Q: The target is an MD-2-related lipid-recognition domain-containing protein from Ixodidae, the hard ticks, and the chain used may be only one domain of it. The binder is an 81-residue minibinder.
Target sequence: MIAAALLRTCVGVASASTQTASIRECFAGSASNILVIDDVTASNVKVGSTMTLNYSVELEKEVSGSPQLVFTMTSGSTELPCLGEVGSCTYDICGGTGNIEQQIASPWNNTCPIPPGDYSNSLVVKIPRLAGIFITTDSINVKIEGKNNGQSLGCVQFDIKVEK
Starting binder: GSSSSSEKLRAFMEMLRENDEDVFLEMAEFFYKNSDDPRFRKQFQEFMKNASDKNAREYFKEYLEEFVKEYFKNQGQQQQQ

Computed backbone of the complex, before any changes:
């Protein structure tokens, strides 16, 4: 542990680091837990750089139709718009053609129906420099809601530190 | 900092002055997606057809700078109403 911890936590001089998100529900008493996102870590979260986002998805039951993940990202009181494929974007998680959509959907081959089960995933995302205009504090609140045909599948939120 | 229209305009113009190709394209795509202006859409499409031509690039950059100024001017007018 000590040697592994030193390799993972010896980042005192680097400008980018790995952070573990403290995940919480979007609303107290959220009604739906069909799609649950947890175990979120983010690395190299710097504007203009390529970051990595690792997470788990737990599906309680089969998801079919046209499911989406709806991201809402805010810095202070400013919402980050969808900048290409990064920011407050909506992703089709079955049949989407975008790069980030296909990365999100890769554990189920970008195909519905999505079987119930546990999925692990890693996204590689270039943070556009233009995002810096909309990042007004040193952090971003990220809200991720699963939706399918207007029904909420679940919603989580967390804060991520962002280096400009 | 506040994210008022004048601060966003200043930040956009400062980034355009860097002459970074990636930033330039990011801005053009942002306005293509978020503006309904048919003149902008036409100019962006013509630029994309001729992207390797340095004269076409410089022309579109000058157009984009004026478009950004007008875009935030119109947002200021809408806030007054």
């Amino acid at each position: 542990m000590i040697a592994a911890a030193l390799l993972r936590t010896c980042v005192g001089v680097a400008s980018a680091s790995t952070q573990t998100a403290s995940i919480r529900e979007c609303f107290a008493g959220s009604a739906s837990n069909i799609l649950v996102i947890d175990d979120v870590t983010a690395s190299n979260v710097k504007v203009g750089s390529t970051m990595t986002l690792n997470y788990s998805v737990e599906l309680e039951k089969e998801v079919s139709g046209s499911p989406q993940l709806v991201f809402t990202m805010t810095s202070g009181s400013t919402e980050l718009p969808c900048l290409g494929e990064v920011g407050s974007c909506t992703y089709d998680i079955c049949g989407g053609t975008g790069n980030i959509e296909q990365q999100i959907a890769s554990p189920w081959n970008n195909t519905c129906p999505i079987p119930p089960g546990d999925y692990s995933n890693s996204l590689v995302v270039k943070i556009p420099r233009l995002a810096g205009i909309f990042i007004t504090t040193d952090s971003i609140n990220v809200k991720i809601e699963g939706k399918n045909n207007g029904q909420s599948l679940g919603c989580v939120q967390f804060d991520i530190k962002v280096e400009k | 900092g506040s994210s008022s229209s004048s601060e966003k305009l200043r930040a956009f113009m400062e980034m355009l002055r860097e002459n970074d190709e990636d930033v330039f394209l990011e801005m053009a795509e942002f306005f293509y997606k978020n503006s309904d202006d048919p003149r902008f859409r036409k100019q962006f499409q013509e630029f994309m057809k001729n992207a390797s031509d340095k004269n076409a690039r410089e022309y579109f950059k000058e157009y984009l700078e004026e478009f950004v100024k007008e875009y935030f001017k119109n947002q200021g007018q809408q806030q007054q109403q």
Where on the target does the binder sit?

A: On a patch built mostly from two stretches of the target. One runs from K126 through P128, R129 and L130 to I133 and F134; the other is the loop from T78 to G84, including P81 and L83. The patch is largely greasy, with positive charge at K126 and R129. Everything here, the structures as well as the verdicts on binding, is computed; nothing has been measured in a laboratory.

Q: Which parts of the binder touch that patch at the start?

A: Its first two helices. On helix 1, K8 lies against target F134, A11 against I133, F12 against L130 and I133, and M15 against R129, L130 and I133, while E18 forms a salt bridge with R129. On helix 2, V23 meets R129, M27 meets L130, and F30 reaches P81, L83, L130 and F134. E26 touches P128 and L130, and its side chain hydrogen-bonds to the backbone of R129 and L130. This design is the first template.

Q: Round 1 pairs F12A with E18W, both on helix 1. Does predicted binding survive the two mutations intact?

A: No, it is predicted to weaken, so the template stays. F12 covers target L130 and I133, and E18 pairs with R129. The model gives no dependable placement for A12 or W18, so their new contacts are unknown. A likely reason is that alanine offers far less greasy surface and tryptophan has no negative charge to offer R129. The round can't say which loss matters more.

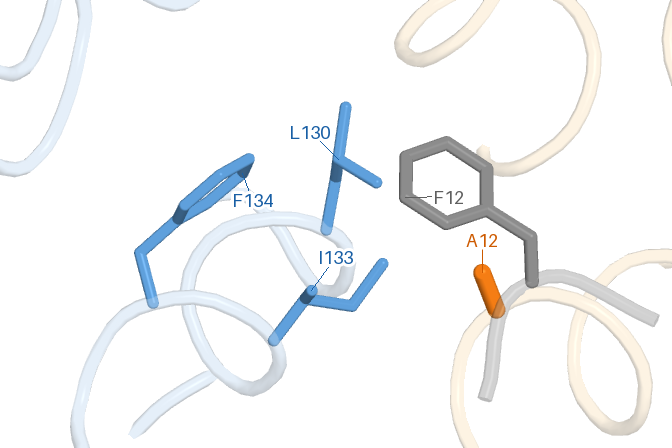
Close-up of F12A, old side chain in gray and new one in orange, with target residues L130, I133 and F134 in blue. The close-ups each come from a single predicted structure, whose polar contacts are dashed; the text goes by what most predictions agree on, which may be fewer bonds.

Q: Round 2 tries F12M, with N19D in the loop after helix 1. Do these mutations raise, lower or preserve predicted binding?

A: They preserve it, at about the same level, and the template is unchanged. M12 still rests against target L130 and I133, as F12 does. Position 19 has no steady contact before or after. The unchanged D22 gains a modelled salt bridge with target K126, but the overall prediction doesn't move. Methionine is also large and nonpolar, which probably lets it stand in for phenylalanine here.

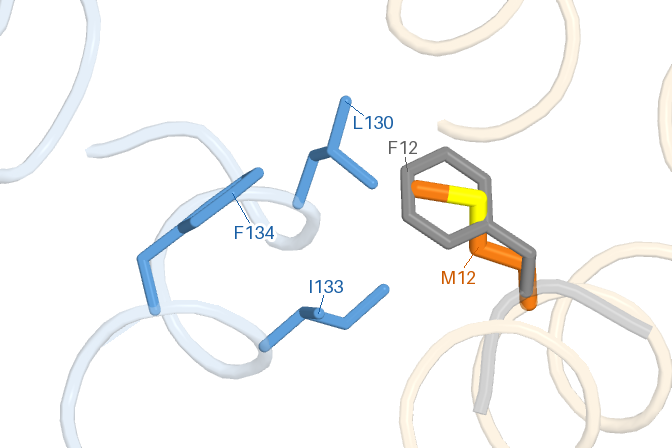
Close-up of F12M, with target residues L130, I133 and F134 drawn.

Q: Round 3 combines G1Y, at the very start of the chain, with E26K on helix 2. Would that be a step backward for the predicted binding?

A: Yes, a large one, and the template is kept. G1 has no steady contact to lose. E26 does: it touches target P128 and L130 and hydrogen-bonds to the backbone of R129 and L130. Lysine reverses the charge, and a positive side chain probably suits a place beside target R129 poorly. The variant's own contacts can't be read with confidence, and G1Y may share the blame.

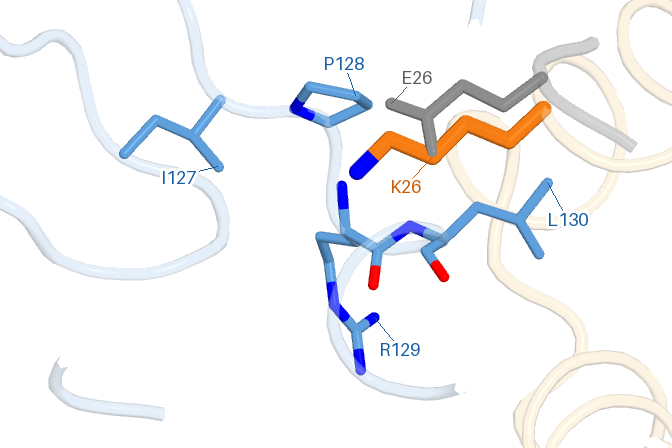
Close-up of E26K, the variant laid onto the earlier design's pose, with target residues I127, P128, R129 and L130 drawn.

Q: Round 4 makes K8M on helix 1 and E65R on helix 4. Does predicted binding survive them intact?

A: Yes, and it is predicted to improve, so both mutations carry forward in a new template. K8 lies against target F134 alone, while M8 lies against both I133 and F134. An uncharged, nonpolar side chain probably suits those two greasy residues better than lysine. Position 65 has no steady target contact before or after, so its share is unclear.

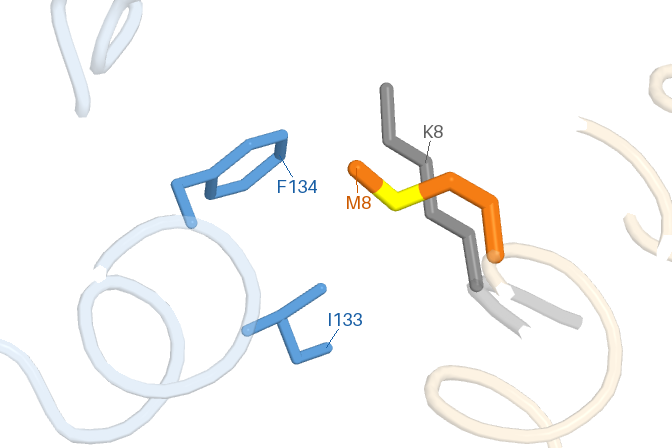
Close-up of K8M, with target residues I133 and F134 drawn.

Q: Round 5 puts S4L in the leading loop and L16V in helix 1. Is predicted binding raised, lowered or preserved?

A: Lowered, and the template stays as it is. Neither S4 nor L16 has a steady contact with the target, and the variant's placement is too uncertain to show what L4 or V16 does. The contacts therefore don't explain the loss. L16 may help hold the binder together, where a smaller valine could leave a gap, but that is only a possibility.

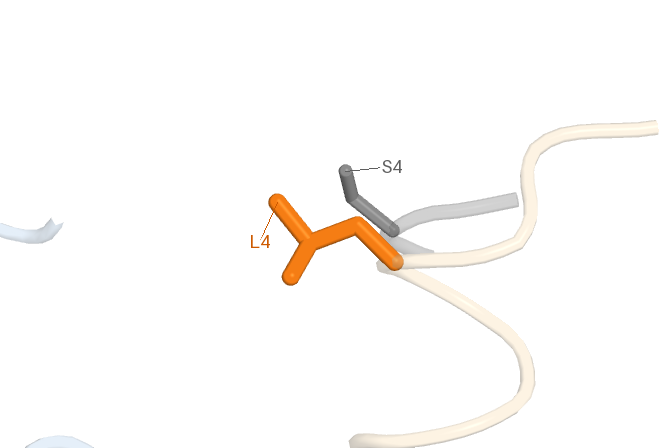
Close-up of S4L, where no target residue is close enough to be drawn.

Q: Round 6 changes two glutamates, E18Q on helix 1 and E26H on helix 2. Is this a step backward in the predictions?

A: Yes, a big one, and neither mutation is kept. In the template, E18 forms a salt bridge with target R129, while E26 touches P128 and hydrogen-bonds to the backbone of R129 and L130. Glutamine keeps much of glutamate's size but not its charge, and histidine lacks the carboxylate too. Losing negative charge near R129 is a plausible cause, though the two positions can't be separated and the new contacts are unclear.

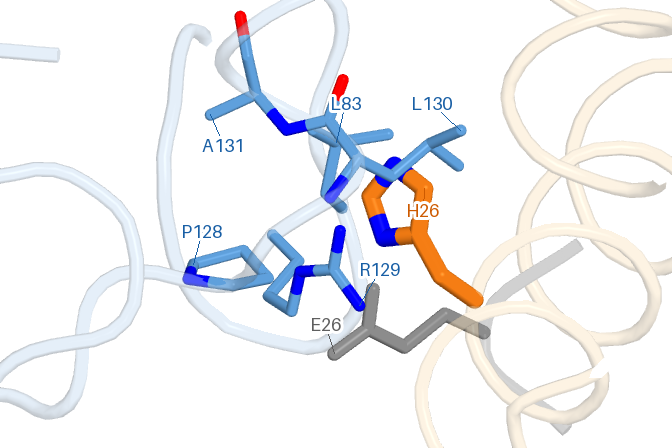
Close-up of E26H, the variant laid onto the earlier design's pose, with target residues L83, P128, R129, L130 and A131 drawn.

Q: Round 7 keeps a ring at position 12 with F12Y and makes E26I. Does predicted binding come through intact?

A: No, it is expected to weaken greatly, and the template stands. F12 now reaches target L130, I133 and F134, and tyrosine would bring a polar hydroxyl to that greasy area. At position 26, isoleucine has no polar side-chain group to replace E26's hydrogen bonds to the backbone of R129 and L130. That second loss is a likely contributor, but the mutations came together and the model leaves their contacts unsettled.

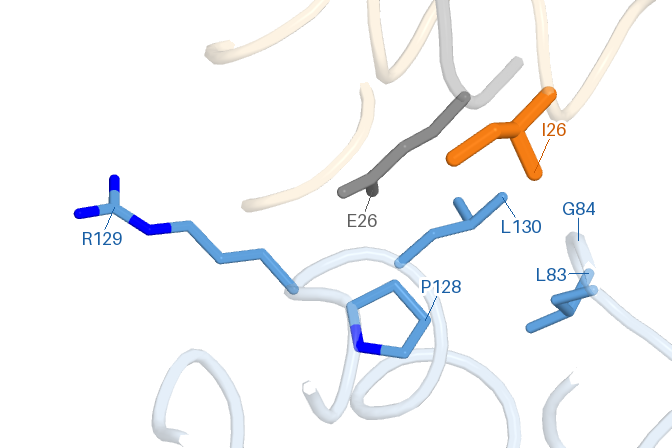
Close-up of E26I, with target residues L83, G84, P128, R129 and L130 drawn.

Q: Round 8 swaps one greasy side chain for another with M8L and adds E26V. Which way does predicted binding go?

A: It is sharply lowered, so M8 and E26 both remain. M8 sits against target I133 and F134, and leucine would stay nonpolar there. Valine, however, cannot make the side-chain hydrogen bonds that E26 makes to the backbone of R129 and L130. That probably contributes, but M8L isn't cleared, because the pair is never split and the variant's interface is not reliably placed.

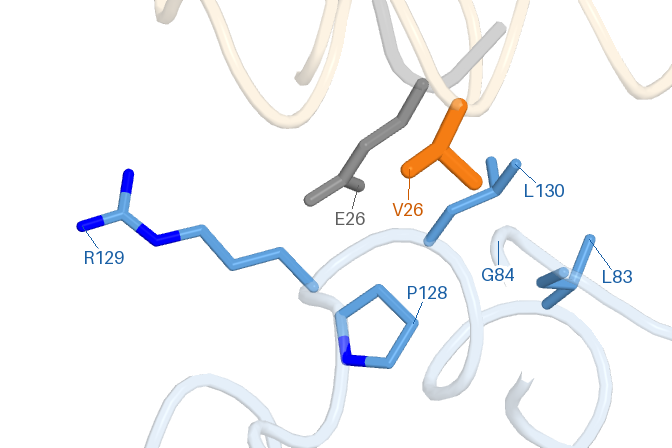
Close-up of E26V, with target residues L83, G84, P128, R129 and L130 drawn.

Q: Round 9 enlarges two aromatics, F12W on helix 1 and F30W on helix 2. Would that set the predicted binding back?

A: Yes, far back, and the template keeps both phenylalanines. F12 covers target L130, I133 and F134; F30 covers P81, L83, L130 and F134. Tryptophan is aromatic too, but bulkier, and the space around one or both positions may not accommodate it. The model doesn't settle where either new ring goes, so the clash is a guess and the blame stays shared.

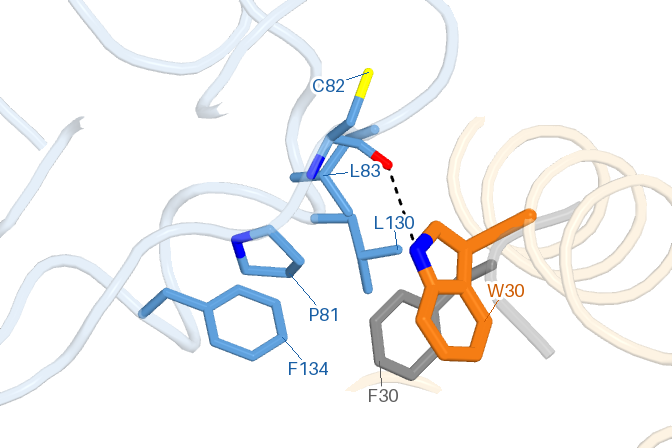
Close-up of F30W, with target residues P81, C82, L83, L130 and F134 drawn.

Q: Round 10 makes three mutations: A11Q and F12M on helix 1, and D22E on helix 2. Does predicted binding survive them?

A: Yes, and it is predicted to improve, so all three enter the template. Q11 still touches target I133, as A11 does. M12 keeps I133 but gives up steady contact with L130 and F134. E22 gains a salt bridge with target K126, where D22 has no steady contact in this template. That added pairing of opposite charges may help, but no variant isolates it from the other two mutations.

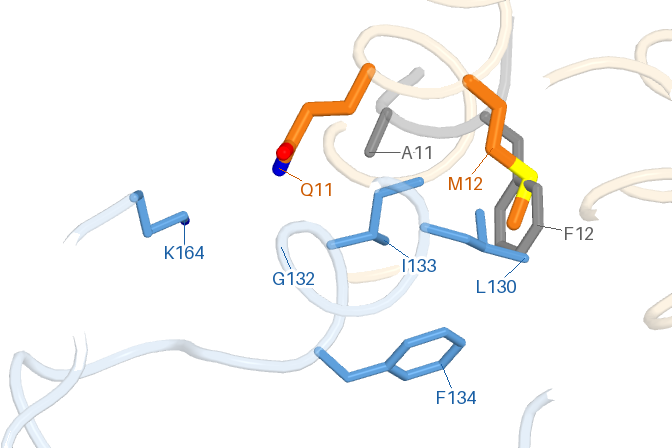
Close-up of F12M and A11Q, with target residues L130, G132, I133, F134 and K164 drawn.

Q: Round 11 trims E26 to alanine and reverses a charge with K33E, both on helix 2. Is predicted binding raised, lowered or preserved?

A: Lowered, so neither is adopted. E26 touches target P128 and hydrogen-bonds to the backbone of R129 and L130; A26 is left with only a light touch on L130. K33 has faint contact with C82 and G84, and E33 has none that is steady. Alanine's short, nonpolar side chain can't replace glutamate's hydrogen bonds, which probably accounts for part of the loss. K33E could account for some as well.

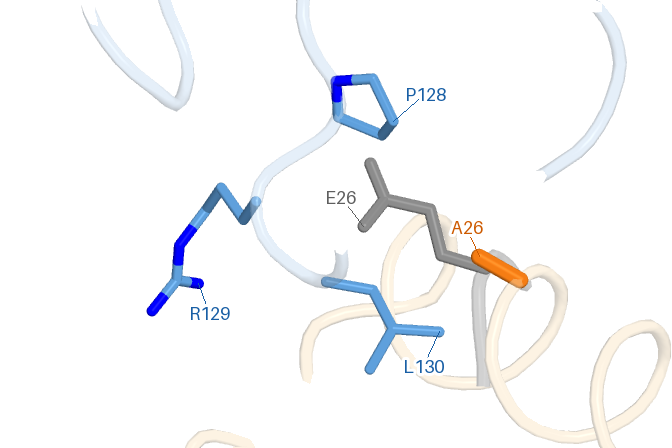
Close-up of E26A, with target residues P128, R129 and L130 drawn.

Q: Round 12 combines M12L with V23Q and E26W. Would this be a step backward for the predicted binding?

A: Yes, a large step, and the template is untouched. M12 meets target I133, V23 meets R129, and E26 touches P128 while bonding to the backbone of R129 and L130. Tryptophan adds bulk at position 26 and removes the negative charge, a plausible source of trouble. With three changes and no trustworthy view of the new contacts, M12L and V23Q can't be judged separately.

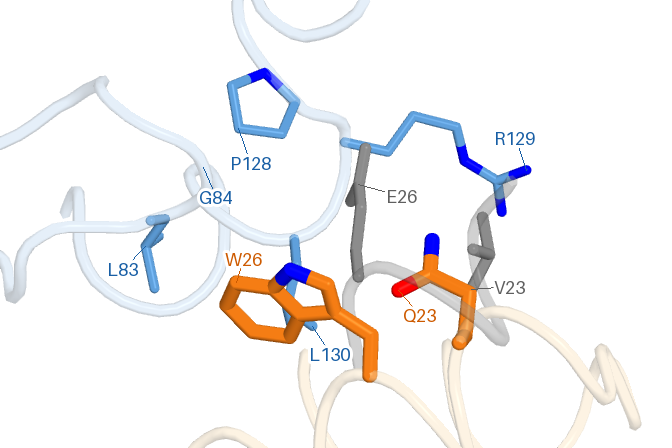
Close-up of E26W and V23Q, with target residues L83, G84, P128, R129 and L130 drawn.

Q: Round 13 changes three helix 1 positions: M8R, M15V and E18V. Does predicted binding hold?

A: No, it is predicted to fall far, and all three are dropped. M8 lies against target I133 and F134, M15 against R129, L130 and I133, and E18 pairs with R129. The set puts a positive charge in a greasy spot, shortens M15 and removes E18's charge. Each could plausibly hurt, but the round doesn't rank them, and the variant's contacts remain uncertain.

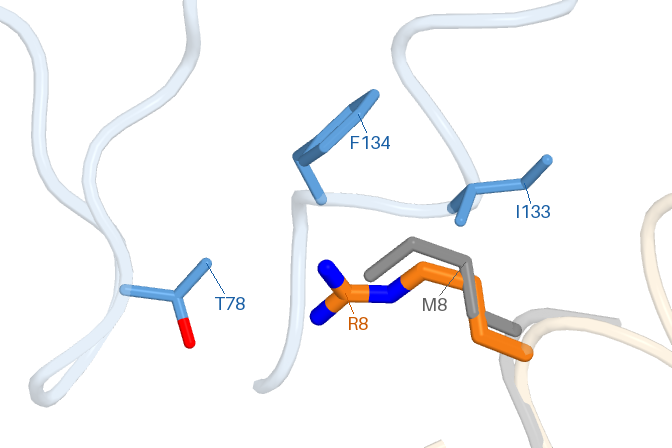
Close-up of M8R, the variant laid onto the earlier design's pose, with target residues T78, I133 and F134 drawn.

Q: Round 14 tries M15I on helix 1 with E26K on helix 2. What happens to predicted binding?

A: It is lowered by a wide margin, so the template stays. M15 spans target R129, L130 and I133, and isoleucine, though nonpolar, is shorter. E26K again puts a positive charge near R129 in place of the glutamate that bonds to the backbone there. The charge reversal is a reasonable suspect, as in round 3, but M15I can't be excluded and the new contacts can't be trusted.

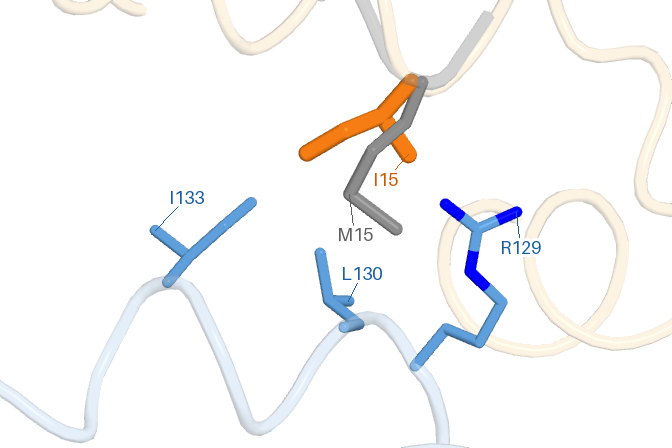
Close-up of M15I, the variant laid onto the earlier design's pose, with target residues R129, L130 and I133 drawn.

Q: Round 15 brings back S4L, this time with M27I on helix 2. Is it a step backward in the predictions?

A: No, a step forward, and both mutations join the template. S4 has no steady contact, while L4 rests against target F134, a sensible match of greasy with greasy. I27 keeps M27's contact with L130. Elsewhere, E26 also touches R129 and K33's side chain hydrogen-bonds to the backbone of G84, though M15 loses I133. The gain belongs to the pair. S4L fared worse beside L16V, but in an earlier template.

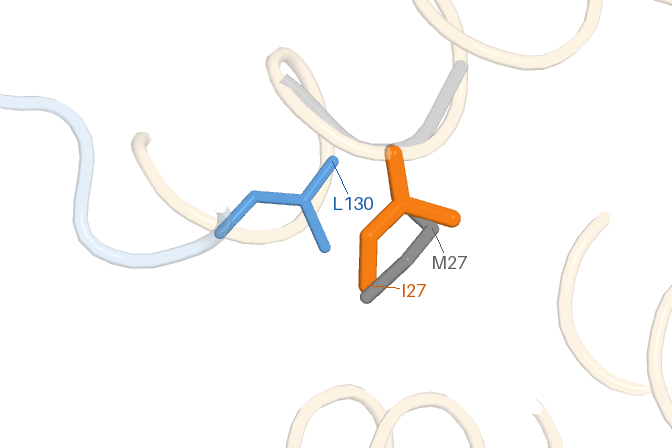
Close-up of M27I, with target residue L130 drawn.

Q: Round 16 adds two lysines away from the patch, S52K in a loop and N74K on helix 4. Does predicted binding survive intact?

A: No, it is predicted to weaken, and the lysines are not kept. Neither position has a steady target contact before or after. The model does lose the salt bridge between the binder's D20 and target R129, but nothing shows how distant lysines would cause that. The contacts leave this result largely unexplained.

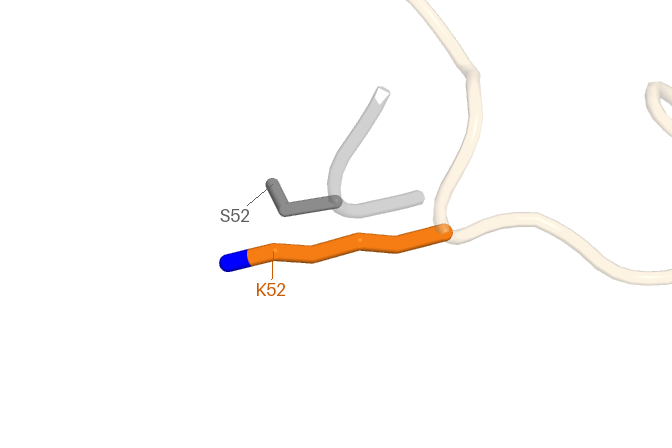
Close-up of S52K, where no target residue is close enough to be drawn.

Q: Round 17 makes A56L and Q79L, both on helix 4. Is predicted binding raised, lowered or preserved?

A: Preserved, at about the same level, so the template doesn't change. Neither position has a steady contact with the target in either version. With no visible change at the interface, a flat result is unsurprising.

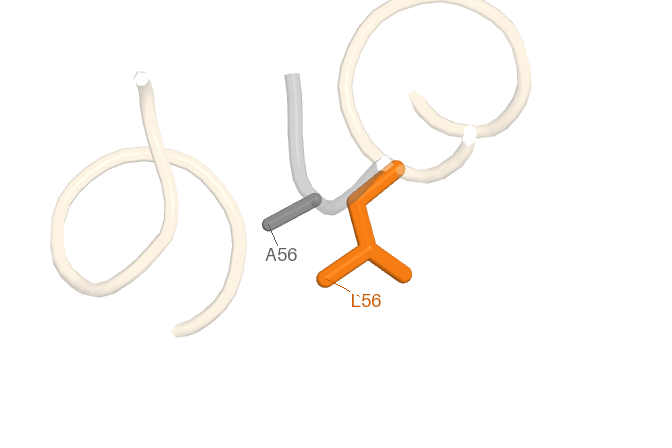
Close-up of A56L, where no target residue is close enough to be drawn.

Q: Round 18 makes M13Q on helix 1 and D20N in the loop that follows. Would this be a step backward?

A: No, it looks more like standing still, and the template is retained. Position 13 has no steady target contact either way. D20 forms a salt bridge with target R129, whereas N20, having no charge, only grazes it. K33 also loses its hydrogen bond to the backbone of G84. Since the prediction stays about level, these contacts may matter little, or M13Q may offset their loss.

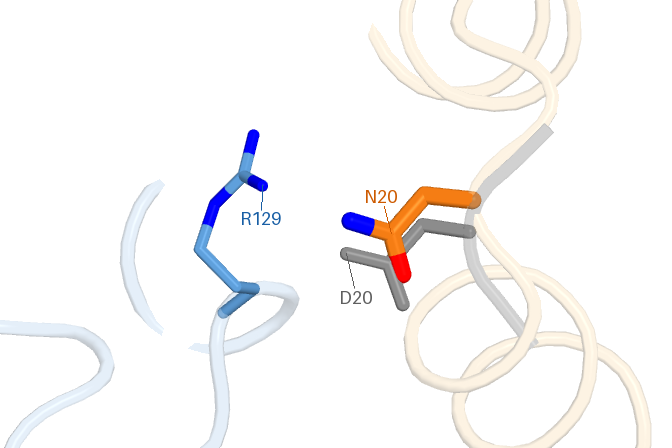
Close-up of D20N, with target residue R129 drawn.

Q: Which design stands as the overall best, and how does it compare with the start?

A: The template from round 15, carrying S4L, K8M, A11Q, F12M, D22E, M27I and E65R. It is predicted to bind far better than the starting design, and its modelled interface is confident. Whether it binds in reality is unknown.
Final binder: GSSLSSEMLRQMMEMLRENDEEVFLEIAEFFYKNSDDPRFRKQFQEFMKNASDKNAREYFKEYLREFVKEYFKNQGQQQQQ

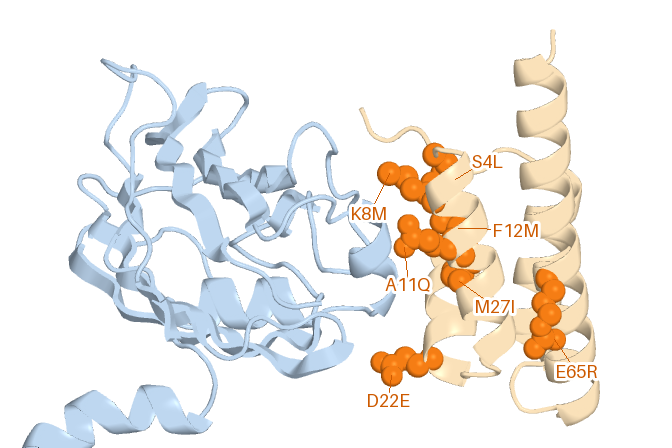
The whole final complex, with the target in pale blue, the binder in pale orange and the side chains that differ from the start as orange spheres.

Q: What, then, does this target want from a binder?

A: The predictions favor two helices that lay nonpolar side chains over the greasy patch and place negative charge beside its positive residues. Toward target I133 and F134, they favor L4 and M8. Methionine works at position 12 in two rounds, one level and one improved, while the rounds with alanine, tyrosine, tryptophan or leucine there all lose, always with other mutations present. M15, I27 and F30 complete the greasy contacts. Valine and isoleucine at 15, and tryptophan at 30, appear only in rounds that lose heavily.

Position 26 gives the most consistent warning. Lysine, histidine, isoleucine, valine, alanine and tryptophan all come with weaker predicted binding, so glutamate, with its bonds to the backbone of R129 and L130, is best left alone. No round tests it by itself, however. E18, facing R129, also looks worth keeping, since every round that removes its charge loses. E22 opposite K126 is a promising pairing, while D20's link to R129 seems less critical.

What to avoid, on these predictions, is positive charge at positions 8 and 26, and loss of the carboxylate at 18 or 26. Positions far from the patch deserve care too: some changes there are neutral, but the added lysines at 52 and 74 come with a loss that the contacts don't explain.